Computational optimization of a helical minibinder against an RNA 2',3'-cyclic phosphodiesterase

The binder covers a surface of RNA 2',3'-cyclic phosphodiesterase from Dietzia timorensis that is rich in arginine. Target residues Arg5, Phe49, Phe85, Thr88, Arg89 and Tyr189 lie on strands, as does Arg36, while Asn129 and Arg132 lie on a helix. Loops complete the site with Pro115, Arg117, Asn118, Leu179, Gly180, Gly185, Ala186 and Pro187. Enzymes of this family act on cyclic phosphate ends of RNA.

Target sequence: MGSIRLFAGITPPQPVRDHLDIALEDVRARAGETLRWTPRANWHITLSFYGEQPAGSIEEISDYLRSVAVANSPMSVHLAGAGAFHSTRLWIGVGGETDRLRGLMSECLLDADLPRRNRAHLSVATLSNSHRTQRRRGRRSSPVVGNSTPRLDNFVHALSVYSGPEFDVDAIELFESRLGEGPGGAPAYEVLARFPLGATS

The binder is an 85-residue helical minibinder. Its third helix supplies most of the modelled contacts: Glu52 and Asp56 pair with target Arg36, Asp57 and Glu61 with Arg5, Glu60 and Glu63 with Arg89, and Asp67 with Arg117. Between these charges, binder Phe54 lies against Leu179 and Gly180, and Tyr64 against Phe49.

Starting design: MTKEEAQKETRKLMLKFFRLLIEAEDEEDTDKVISDFYEEFYEFTEKSGLSEAFFDDLLEEFEYYVDVIENGGGKFFLKRFEELL

Predicted complex (target, then binder):
Amino acid sequence: MGSIRLFAGITPPQPVRDHLDIALEDVRARAGETLRWTPRANWHITLSFYGEQPAGSIEEISDYLRSVAVANSPMSVHLAGAGAFHSTRLWIGVGGETDRLRGLMSECLLDADLPRRNRAHLSVATLSNSHRTQRRRGRRSSPVVGNSTPRLDNFVHALSVYSGPEFDVDAIELFESRLGEGPGGAPAYEVLARFPLGATS
Amino acid sequence: MTKEEAQKETRKLMLKFFRLLIEAEDEEDTDKVISDFYEEFYEFTEKSGLSEAFFDDLLEEFEYYVDVIENGGGKFFLKRFEELL
Repeated sequence: MGSIRLFAGITPPQPVRDHLDIALEDVRARAGETLRWTPRANWHITLSFYGEQPAGSIEEISDYLRSVAVANSPMSVHLAGAGAFHSTRLWIGVGGETDRLRGLMSECLLDADLPRRNRAHLSVATLSNSHRTQRRRGRRSSPVVGNSTPRLDNFVHALSVYSGPEFDVDAIELFESRLGEGPGGAPAYEVLARFPLGATS
Repeated sequence: MTKEEAQKETRKLMLKFFRLLIEAEDEEDTDKVISDFYEEFYEFTEKSGLSEAFFDDLLEEFEYYVDVIENGGGKFFLKRFEELL
């Protein structure tokens, strides 16, 4: 006991996740075993990561997040586009009221000295380590071989036109992450608390 | 290797590369530091005996703190991260 791994985030509603799941079908088929897919149950947009925190701090963090939530009205966003973090993790982007969402992300920081975060996203896949040779294809031979592609660029391109249904960000969720306790050894995420935006505390 | 040991060793690896990232002078140096992290990380995870999925959330943690460092939080963040080790 002693510490608990925490983050604040948003779970997109079921119809939004249904829409994304369908959009990923062709990429999944093309990727085969080169990508490991984030379990749908774990899909989320991170607002702020807190890391390991004393378990006794949950109430204090909850009180803080409640105050942030009260100070913000709901905002409309949608999942849109795709990118990759350093050619390893494939993510879906966010469109809509993104300046407001970025402000919410900044307000969720527990420490005023930490800088503002850049962009919201939803991670969907990670490059499989057993297929690391794709990461080295660009060093193997001349570009004119034609079959040398950057690690995730083809998948990012395929998803670059994705645009999902609009939904409201209407609450901040406080999550616990339990490493290795989820399906296939993935993390298990549990929502400890939910703080509606704009509600009176 | 146990899950607890793997978590601690991964964070030690992250700390090594956070120190290098804070001292990087331009985007090319930053890209090299991050690329070197992934090479050591994947070699470590292959030897761990744990599934790749176990490390996914730790990899997200690395990426989150890279963003913090790249946005100017480096020295303050580094001291706090060292306390977790």

All structures and outcomes here are computed, not measured in an experiment. Each variant was compared with the running best and replaced it, with all its edits, only if predicted to be better; otherwise all its edits were dropped.

The variant D57M/D67N was predicted to be deleterious. Both positions are on helix 3. Asp57 had formed a salt bridge with target Arg5 and hydrogen bonds to Ser177 and Tyr189; Met57 touched only Gly180. Asn67 lost the salt bridge to Arg117 and rested on Phe49. Methionine cannot replace the polar contacts of aspartate, which may explain part of the loss, although the whole pose also shifted.

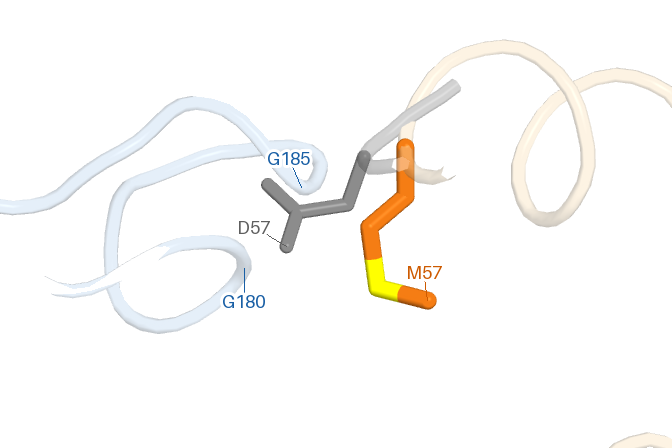
Close-up of D57M, with the old binder laid onto the new pose and target residues Gly180 and Gly185 drawn; the old side chain is gray, the new one orange and the target's residues blue. Throughout, dashed lines are the polar contacts of just the one model drawn; a bond that most other predictions lack is treated as absent in the text.

Y38I/D67R/N71H was predicted to be neutral. On helix 2, Ile38 kept the contact of Tyr38 with target Thr88 and added His86. On helix 3, Arg67 gave up the salt bridge to Arg117 for faint contacts with Trp91 and Asn118, while His71 stayed against Pro115 as Asn71 had. New hydrogen bonds from Tyr42 and Glu52 to the target's backbone may have offset the lost charge pair.

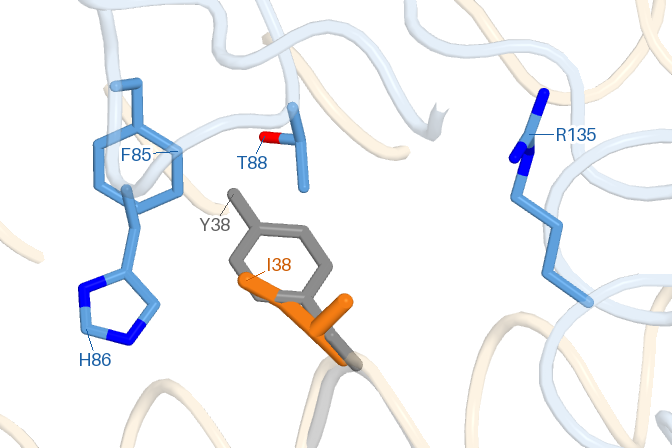
Close-up of Y38I, with target residues Phe85, His86, Thr88 and Arg135.

With L58H/D67N, the modelled interface was essentially unchanged. His58 held the same contact with target Leu179 as Leu58, and Asn67 exchanged the Arg117 salt bridge for contact with Asn118. The backbone hydrogen bonds of Asp56 to Arg89 and Asp57 to Arg5 disappeared, but Ser51 gained one to the backbone of Gly184. The contacts do not show clearly why the balance came out even.

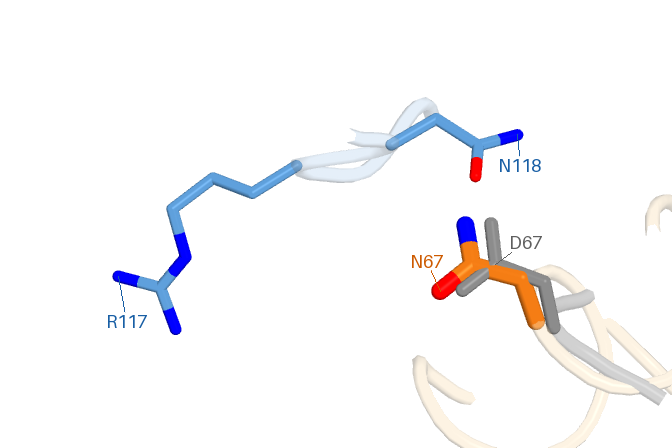
Close-up of D67N, with target residues Arg117 and Asn118.

A53G/N71Q/R80S was also expected to make little difference. Ala53 had sat against target Gly185 and Ala186, and Gly53 retained only weak contacts there. Gln71 still met Pro115. On helix 4, Ser80 lost the salt bridge that Arg80 had made with Asp111, which suggests that this peripheral pair contributed little to the prediction.

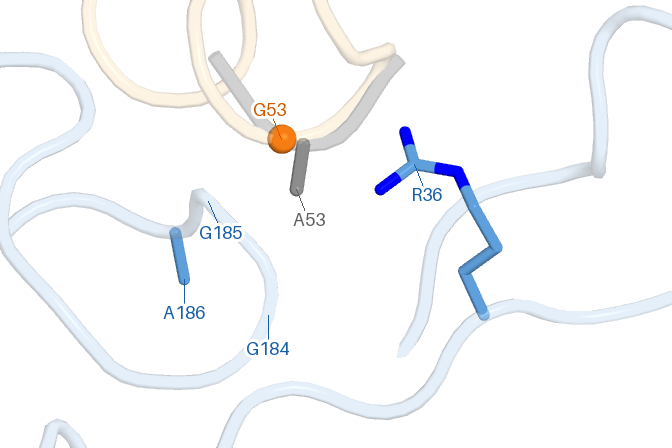
Close-up of A53G, with target residues Arg36, Gly184, Gly185 and Ala186.

The replacements Y38F/E39D/L58K left the prediction about level with the running best. Phe38 kept Thr88 and also reached Phe85, so the hydroxyl of Tyr38 seems dispensable. Asp39, like Glu39, made only weak contact with Arg132. Lys58 left Leu179 and lay beside Arg5, a pairing of like charges, yet no overall penalty was predicted.

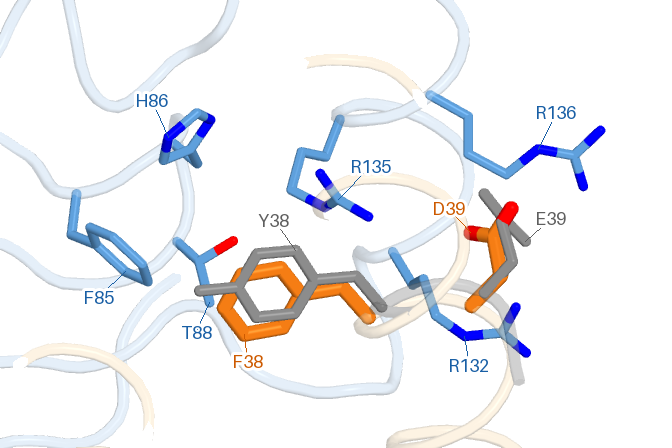
Close-up of Y38F and E39D, with target residues Phe85, His86, Thr88, Arg132, Arg135 and Arg136.

E39K/E61L was expected to hurt. Glu61, on helix 3, had paired with target Arg5 and touched Phe49; Leu61 kept Phe49 but could not keep the salt bridge. Lys39 had no steady partner. The backbone hydrogen bonds from Asp56 and Asp57 were lost as well, as was the one from the Tyr64 side chain to the backbone of Phe49. Removing a negative charge beside Arg5 is a plausible cause, though the two replacements were not separated.

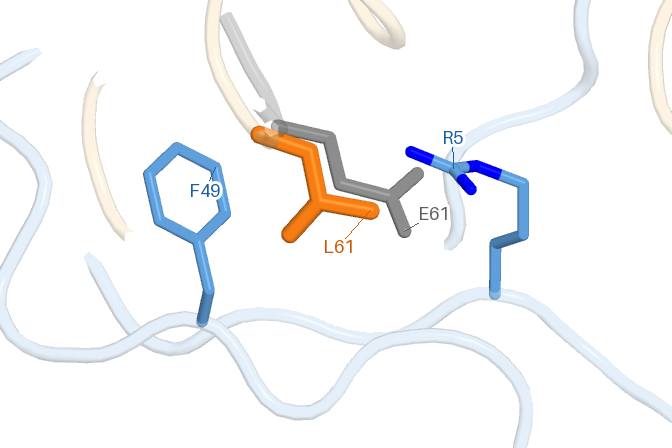
Close-up of E61L, with target residues Arg5 and Phe49.

F54Y/E63S was predicted to be neutral. Tyr54 preserved the contacts of Phe54 with target Leu179 and Gly180, along with the paired backbone hydrogen bonding to Gly185. Ser63 kept Phe85 but lost the salt bridge of Glu63 with Arg89. Glu60 also pairs with Arg89, which may have cushioned that loss.

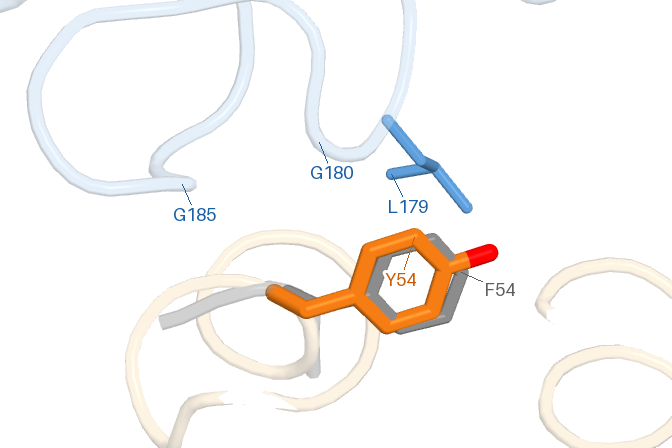
Close-up of F54Y, with target residues Leu179, Gly180 and Gly185.

For A53E/E63W/V66W, the modelled interface deteriorated sharply. Glu53 gained a salt bridge with target Arg36 and still met Gly185 and Ala186. Trp63 lost the charge pair with Arg89 and touched His86, and Trp66 moved from Phe85 to His86. Because a small uncharged residue at position 63 had been tolerated, the bulk of the new side chains is a likelier culprit than the missing charge, but the three effects cannot be divided.

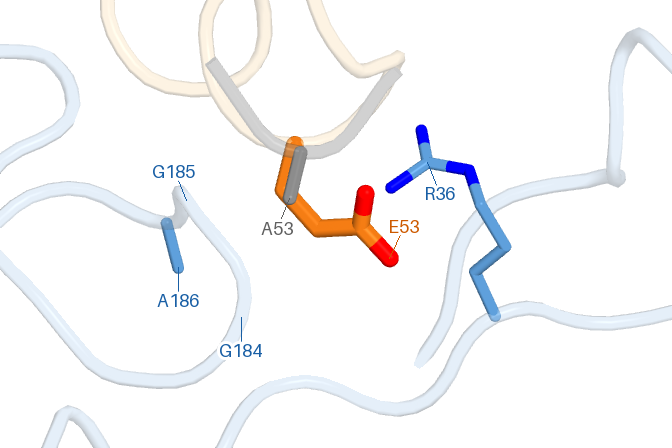
Close-up of A53E, with target residues Arg36, Gly184, Gly185 and Ala186.

E52W/L59V was predicted to be deleterious. Glu52, near the start of helix 3, had bridged target Arg36 and hydrogen-bonded to the backbone of Asn129. Trp52 covered Arg36, Asn129 and Arg132 but lost both polar interactions, and Val59 lost the slight contacts of Leu59. Extra aromatic surface apparently did not make up for the missing carboxylate.

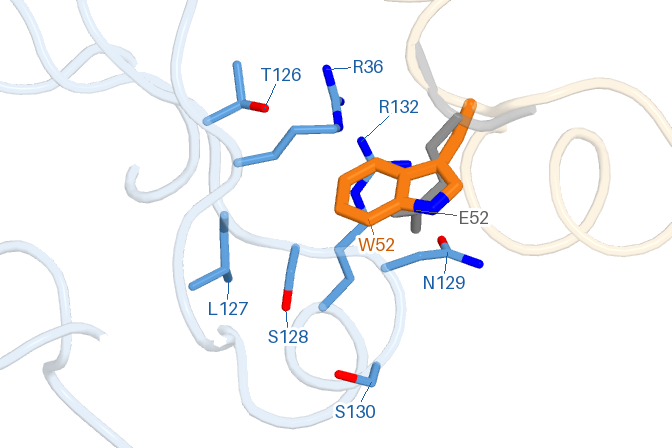
Close-up of E52W, with target residues Arg36, Thr126, Leu127, Ser128, Asn129, Ser130 and Arg132.

D31Q/Y42I/T45N brought no appreciable predicted change. All three positions are on helix 2. Gln31 formed a hydrogen bond to target His86, where Asp31 had only brushed it. Ile42 retained the contacts of Tyr42 with Asn129 and Arg132, and Asn45 remained marginal beside Asn129. An aliphatic side chain therefore seems able to fill the place of Tyr42.

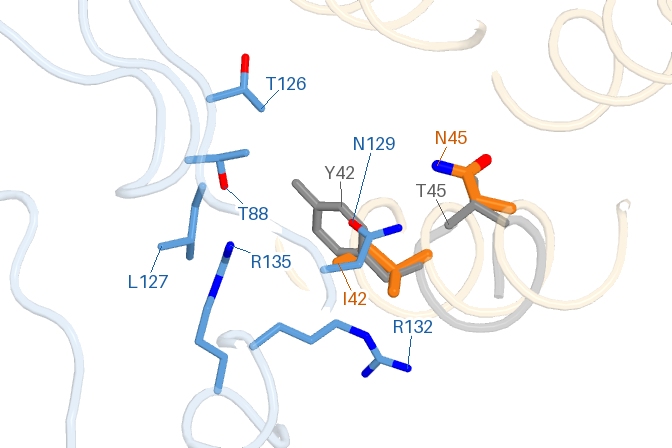
Close-up of Y42I and T45N, with target residues Thr88, Thr126, Leu127, Asn129, Arg132 and Arg135.

Q7R/E52K/F54Y was expected to hurt badly. Arg7, on helix 1, lost the contacts of Gln7 with target Glu52 and Leu179. Lys52 kept Asn129 but no longer bridged Arg36, and Tyr54 lost its place against Leu179 and Gly180 as the pose moved. Putting a positive charge at position 52, facing an arginine-rich surface, probably contributed; F54Y had been tolerated in another combination.

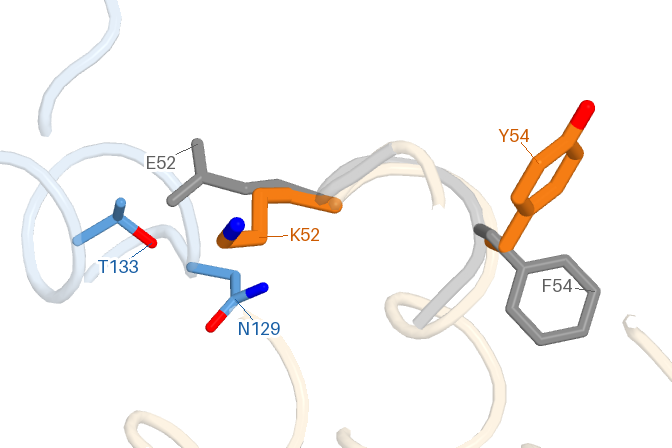
Close-up of E52K and F54Y, with the old binder laid onto the new pose and target residues Asn129 and Thr133.

A53I/F54L was predicted to be deleterious. Ile53 kept target Gly185 and Ala186 and added Arg36. Leu54 still met Leu179 but lost Gly180 and the backbone hydrogen bonding to Gly185. The loss of the aromatic ring at position 54 may matter, since tyrosine could hold the same contacts, but added bulk at position 53 may share the blame.

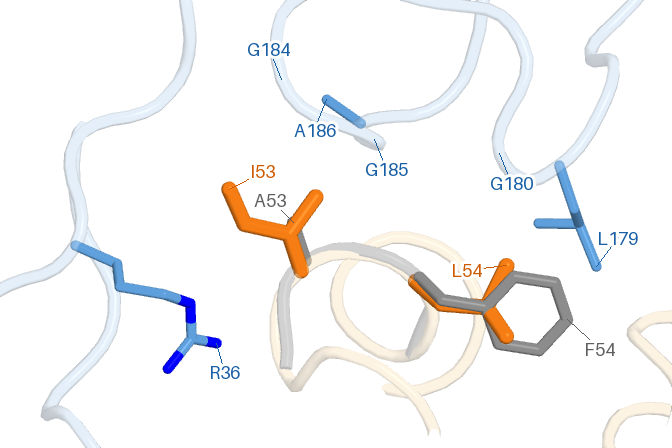
Close-up of A53I and F54L, with target residues Arg36, Leu179, Gly180, Gly184, Gly185 and Ala186.

V68H/F76I was predicted to be neutral. His68, late in helix 3, exchanged Val68's contact with target Pro115 for a hydrogen bond to that residue's backbone, plus contacts with Leu109 and Arg117. On helix 4, Ile76 shifted from Asp111 to Asp113 and Leu114. Asp67 lost its close contact with Arg117, and the gains and losses appear to cancel.

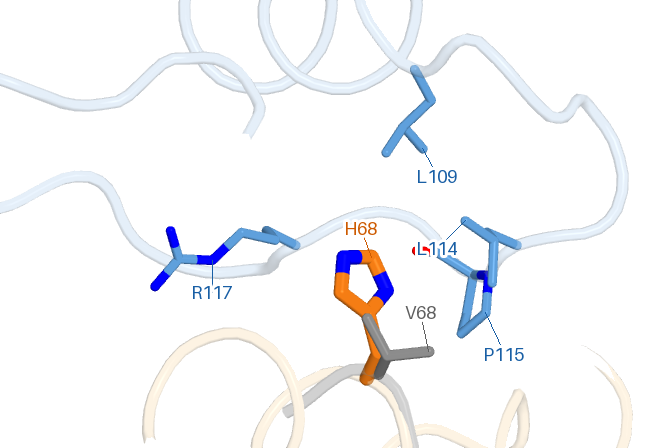
Close-up of V68H, with target residues Leu109, Leu114, Pro115 and Arg117.

D56Q/Y64F was predicted to be beneficial, and both replacements were carried forward. Gln56 exchanged Asp56's salt bridge with target Arg36 for a hydrogen bond and lost the backbone hydrogen bond to Arg89. Phe64 gave up the hydrogen bond of Tyr64 to the backbone of Phe49, but lay against Ser48, Phe49, Leu109 and Arg117. The wider contact of a less polar aromatic ring may have helped, although the credit cannot be assigned to either edit.

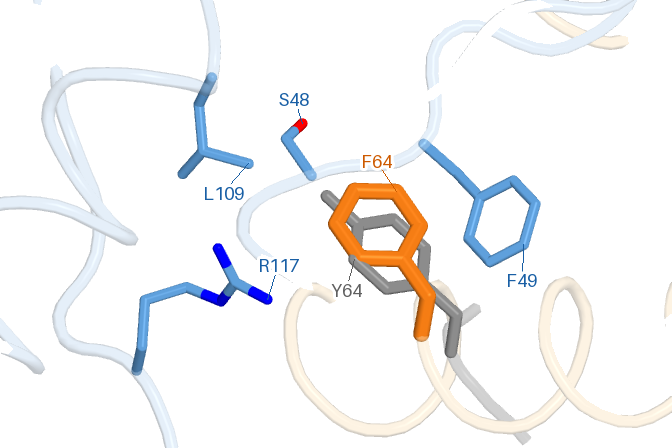
Close-up of Y64F, with target residues Ser48, Phe49, Leu109 and Arg117.

On this new running best, E60K/E63K was predicted to be strongly deleterious. Glu60 and Glu63 had both formed salt bridges with target Arg89, and Glu60 also hydrogen-bonded to His44. With two lysines, the model no longer placed the binder reliably, so no new contacts can be read. Repulsion between the lysines and Arg89 is a reasonable explanation.

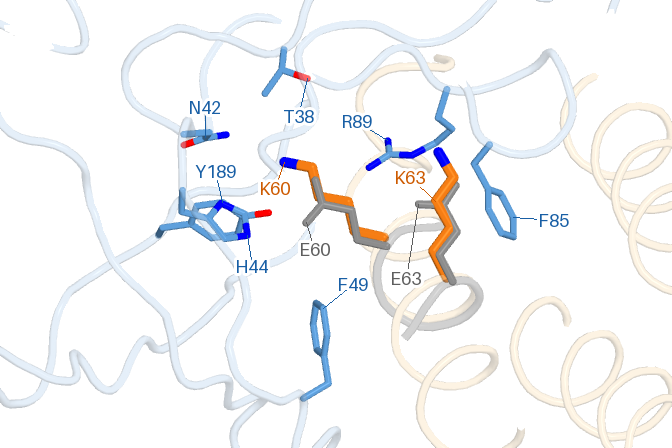
Close-up of E60K and E63K, with the variant laid onto the earlier design's pose and target residues Thr38, Asn42, His44, Phe49, Phe85, Arg89 and Tyr189.

With Q56D/D57N/F77L, the modelled interface improved, and all three replacements were carried forward. Asp56 restored the salt bridge with target Arg36 and touched Pro187. Asn57 gave up the charge pair with Arg5 but kept hydrogen bonds to Arg5, Ser177 and Tyr189, and stayed against Phe49, Leu179, Pro187 and Tyr189. Leu77, on helix 4, made no steady contact. Asparagine evidently suits this polar pocket in the model, but the gain belongs to the combination.

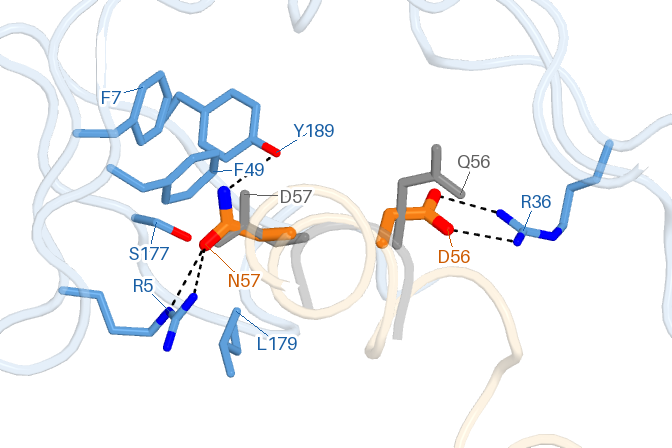
Close-up of D57N and Q56D, with target residues Arg5, Phe7, Arg36, Phe49, Ser177, Leu179 and Tyr189.

E61D/E63Y/F64I was expected to be severely damaging. Glu61 had paired with target Arg5, Glu63 with Arg89, and Phe64 had covered Phe49, Leu109 and Arg117. The binder could not be placed dependably, so the new side chains have no contacts to interpret. Loss of the Phe64 ring and of the charge at position 63 may both have counted, but the variant does not separate them.

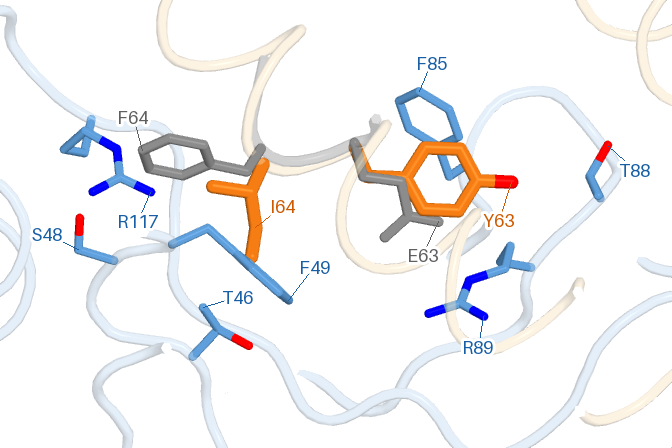
Close-up of E63Y and F64I, with the variant laid onto the earlier design's pose and target residues Thr46, Ser48, Phe49, Phe85, Thr88, Arg89 and Arg117.

N57D/D67Q was predicted to be strongly deleterious. Asp57 regained the salt bridge with target Arg5 and kept Ser177 and Tyr189, but lost Phe49. Gln67 lost the salt bridge with Arg117, and nearby hydrogen bonds from Glu70 to Asn118 and from Asn71 to the backbone of Arg116 vanished too. The lost charge pair may contribute, yet other replacements of Asp67 had been tolerated in the starting design, so the contacts do not fully explain so large a drop.

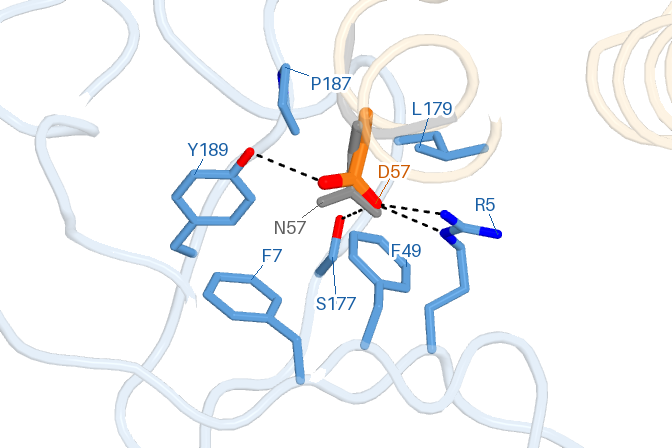
Close-up of N57D, with target residues Arg5, Phe7, Phe49, Ser177, Leu179, Pro187 and Tyr189.

The best design overall was therefore the Q56D/D57N/F77L variant. It differs from the starting design by D57N, Y64F and F77L, since position 56 returned to aspartate, and it is predicted to be better than that design.

Final design: MTKEEAQKETRKLMLKFFRLLIEAEDEEDTDKVISDFYEEFYEFTEKSGLSEAFFDNLLEEFEFYVDVIENGGGKFLLKRFEELL

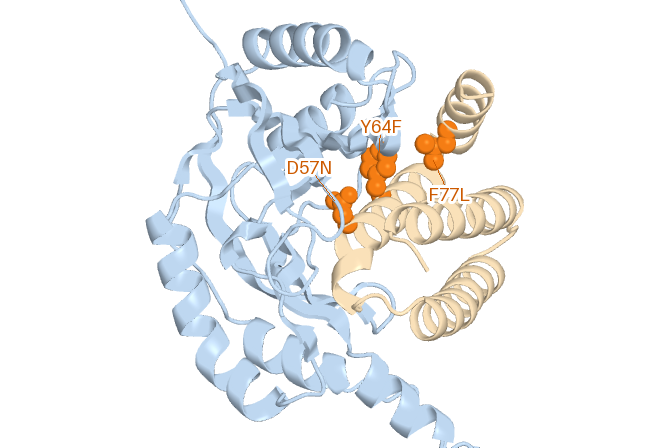
The whole final complex, with the target pale blue, the binder pale orange and the side chains that differ from the start shown as orange spheres.

The predictions favor a binder whose third helix presents acidic side chains to the target's arginines. Glutamate at 52 suits Arg36 and Asn129, as both tryptophan and lysine there accompanied losses. Glutamate at 61 suits Arg5, and glutamates at 60 and 63 suit Arg89; serine at 63 was tolerated, but lysines at 60 and 63 together were not. Position 56 can pair with Arg36 as aspartate or hydrogen-bond to it as glutamine, and both occurred in improved variants. Position 57 calls for a compact polar residue: asparagine was part of the best combination, while methionine was part of a poorer one. Aromatic side chains are favored at 54, against Leu179 and Gly180, and at 64, against Phe49, where phenylalanine serves without a hydroxyl. Position 53 is best kept small, since larger residues appeared only in weakened combinations. Aspartate at 67 matches Arg117 and Asn118, though its importance seems to depend on the surrounding sequence. Positions 38, 42, 58, 68, 71, 76 and 80 accepted the changes tried, so they offer more freedom. What to avoid, above all, is positive charge facing Arg36 or Arg89, and bulk or greasy side chains that displace the polar contacts of helix 3.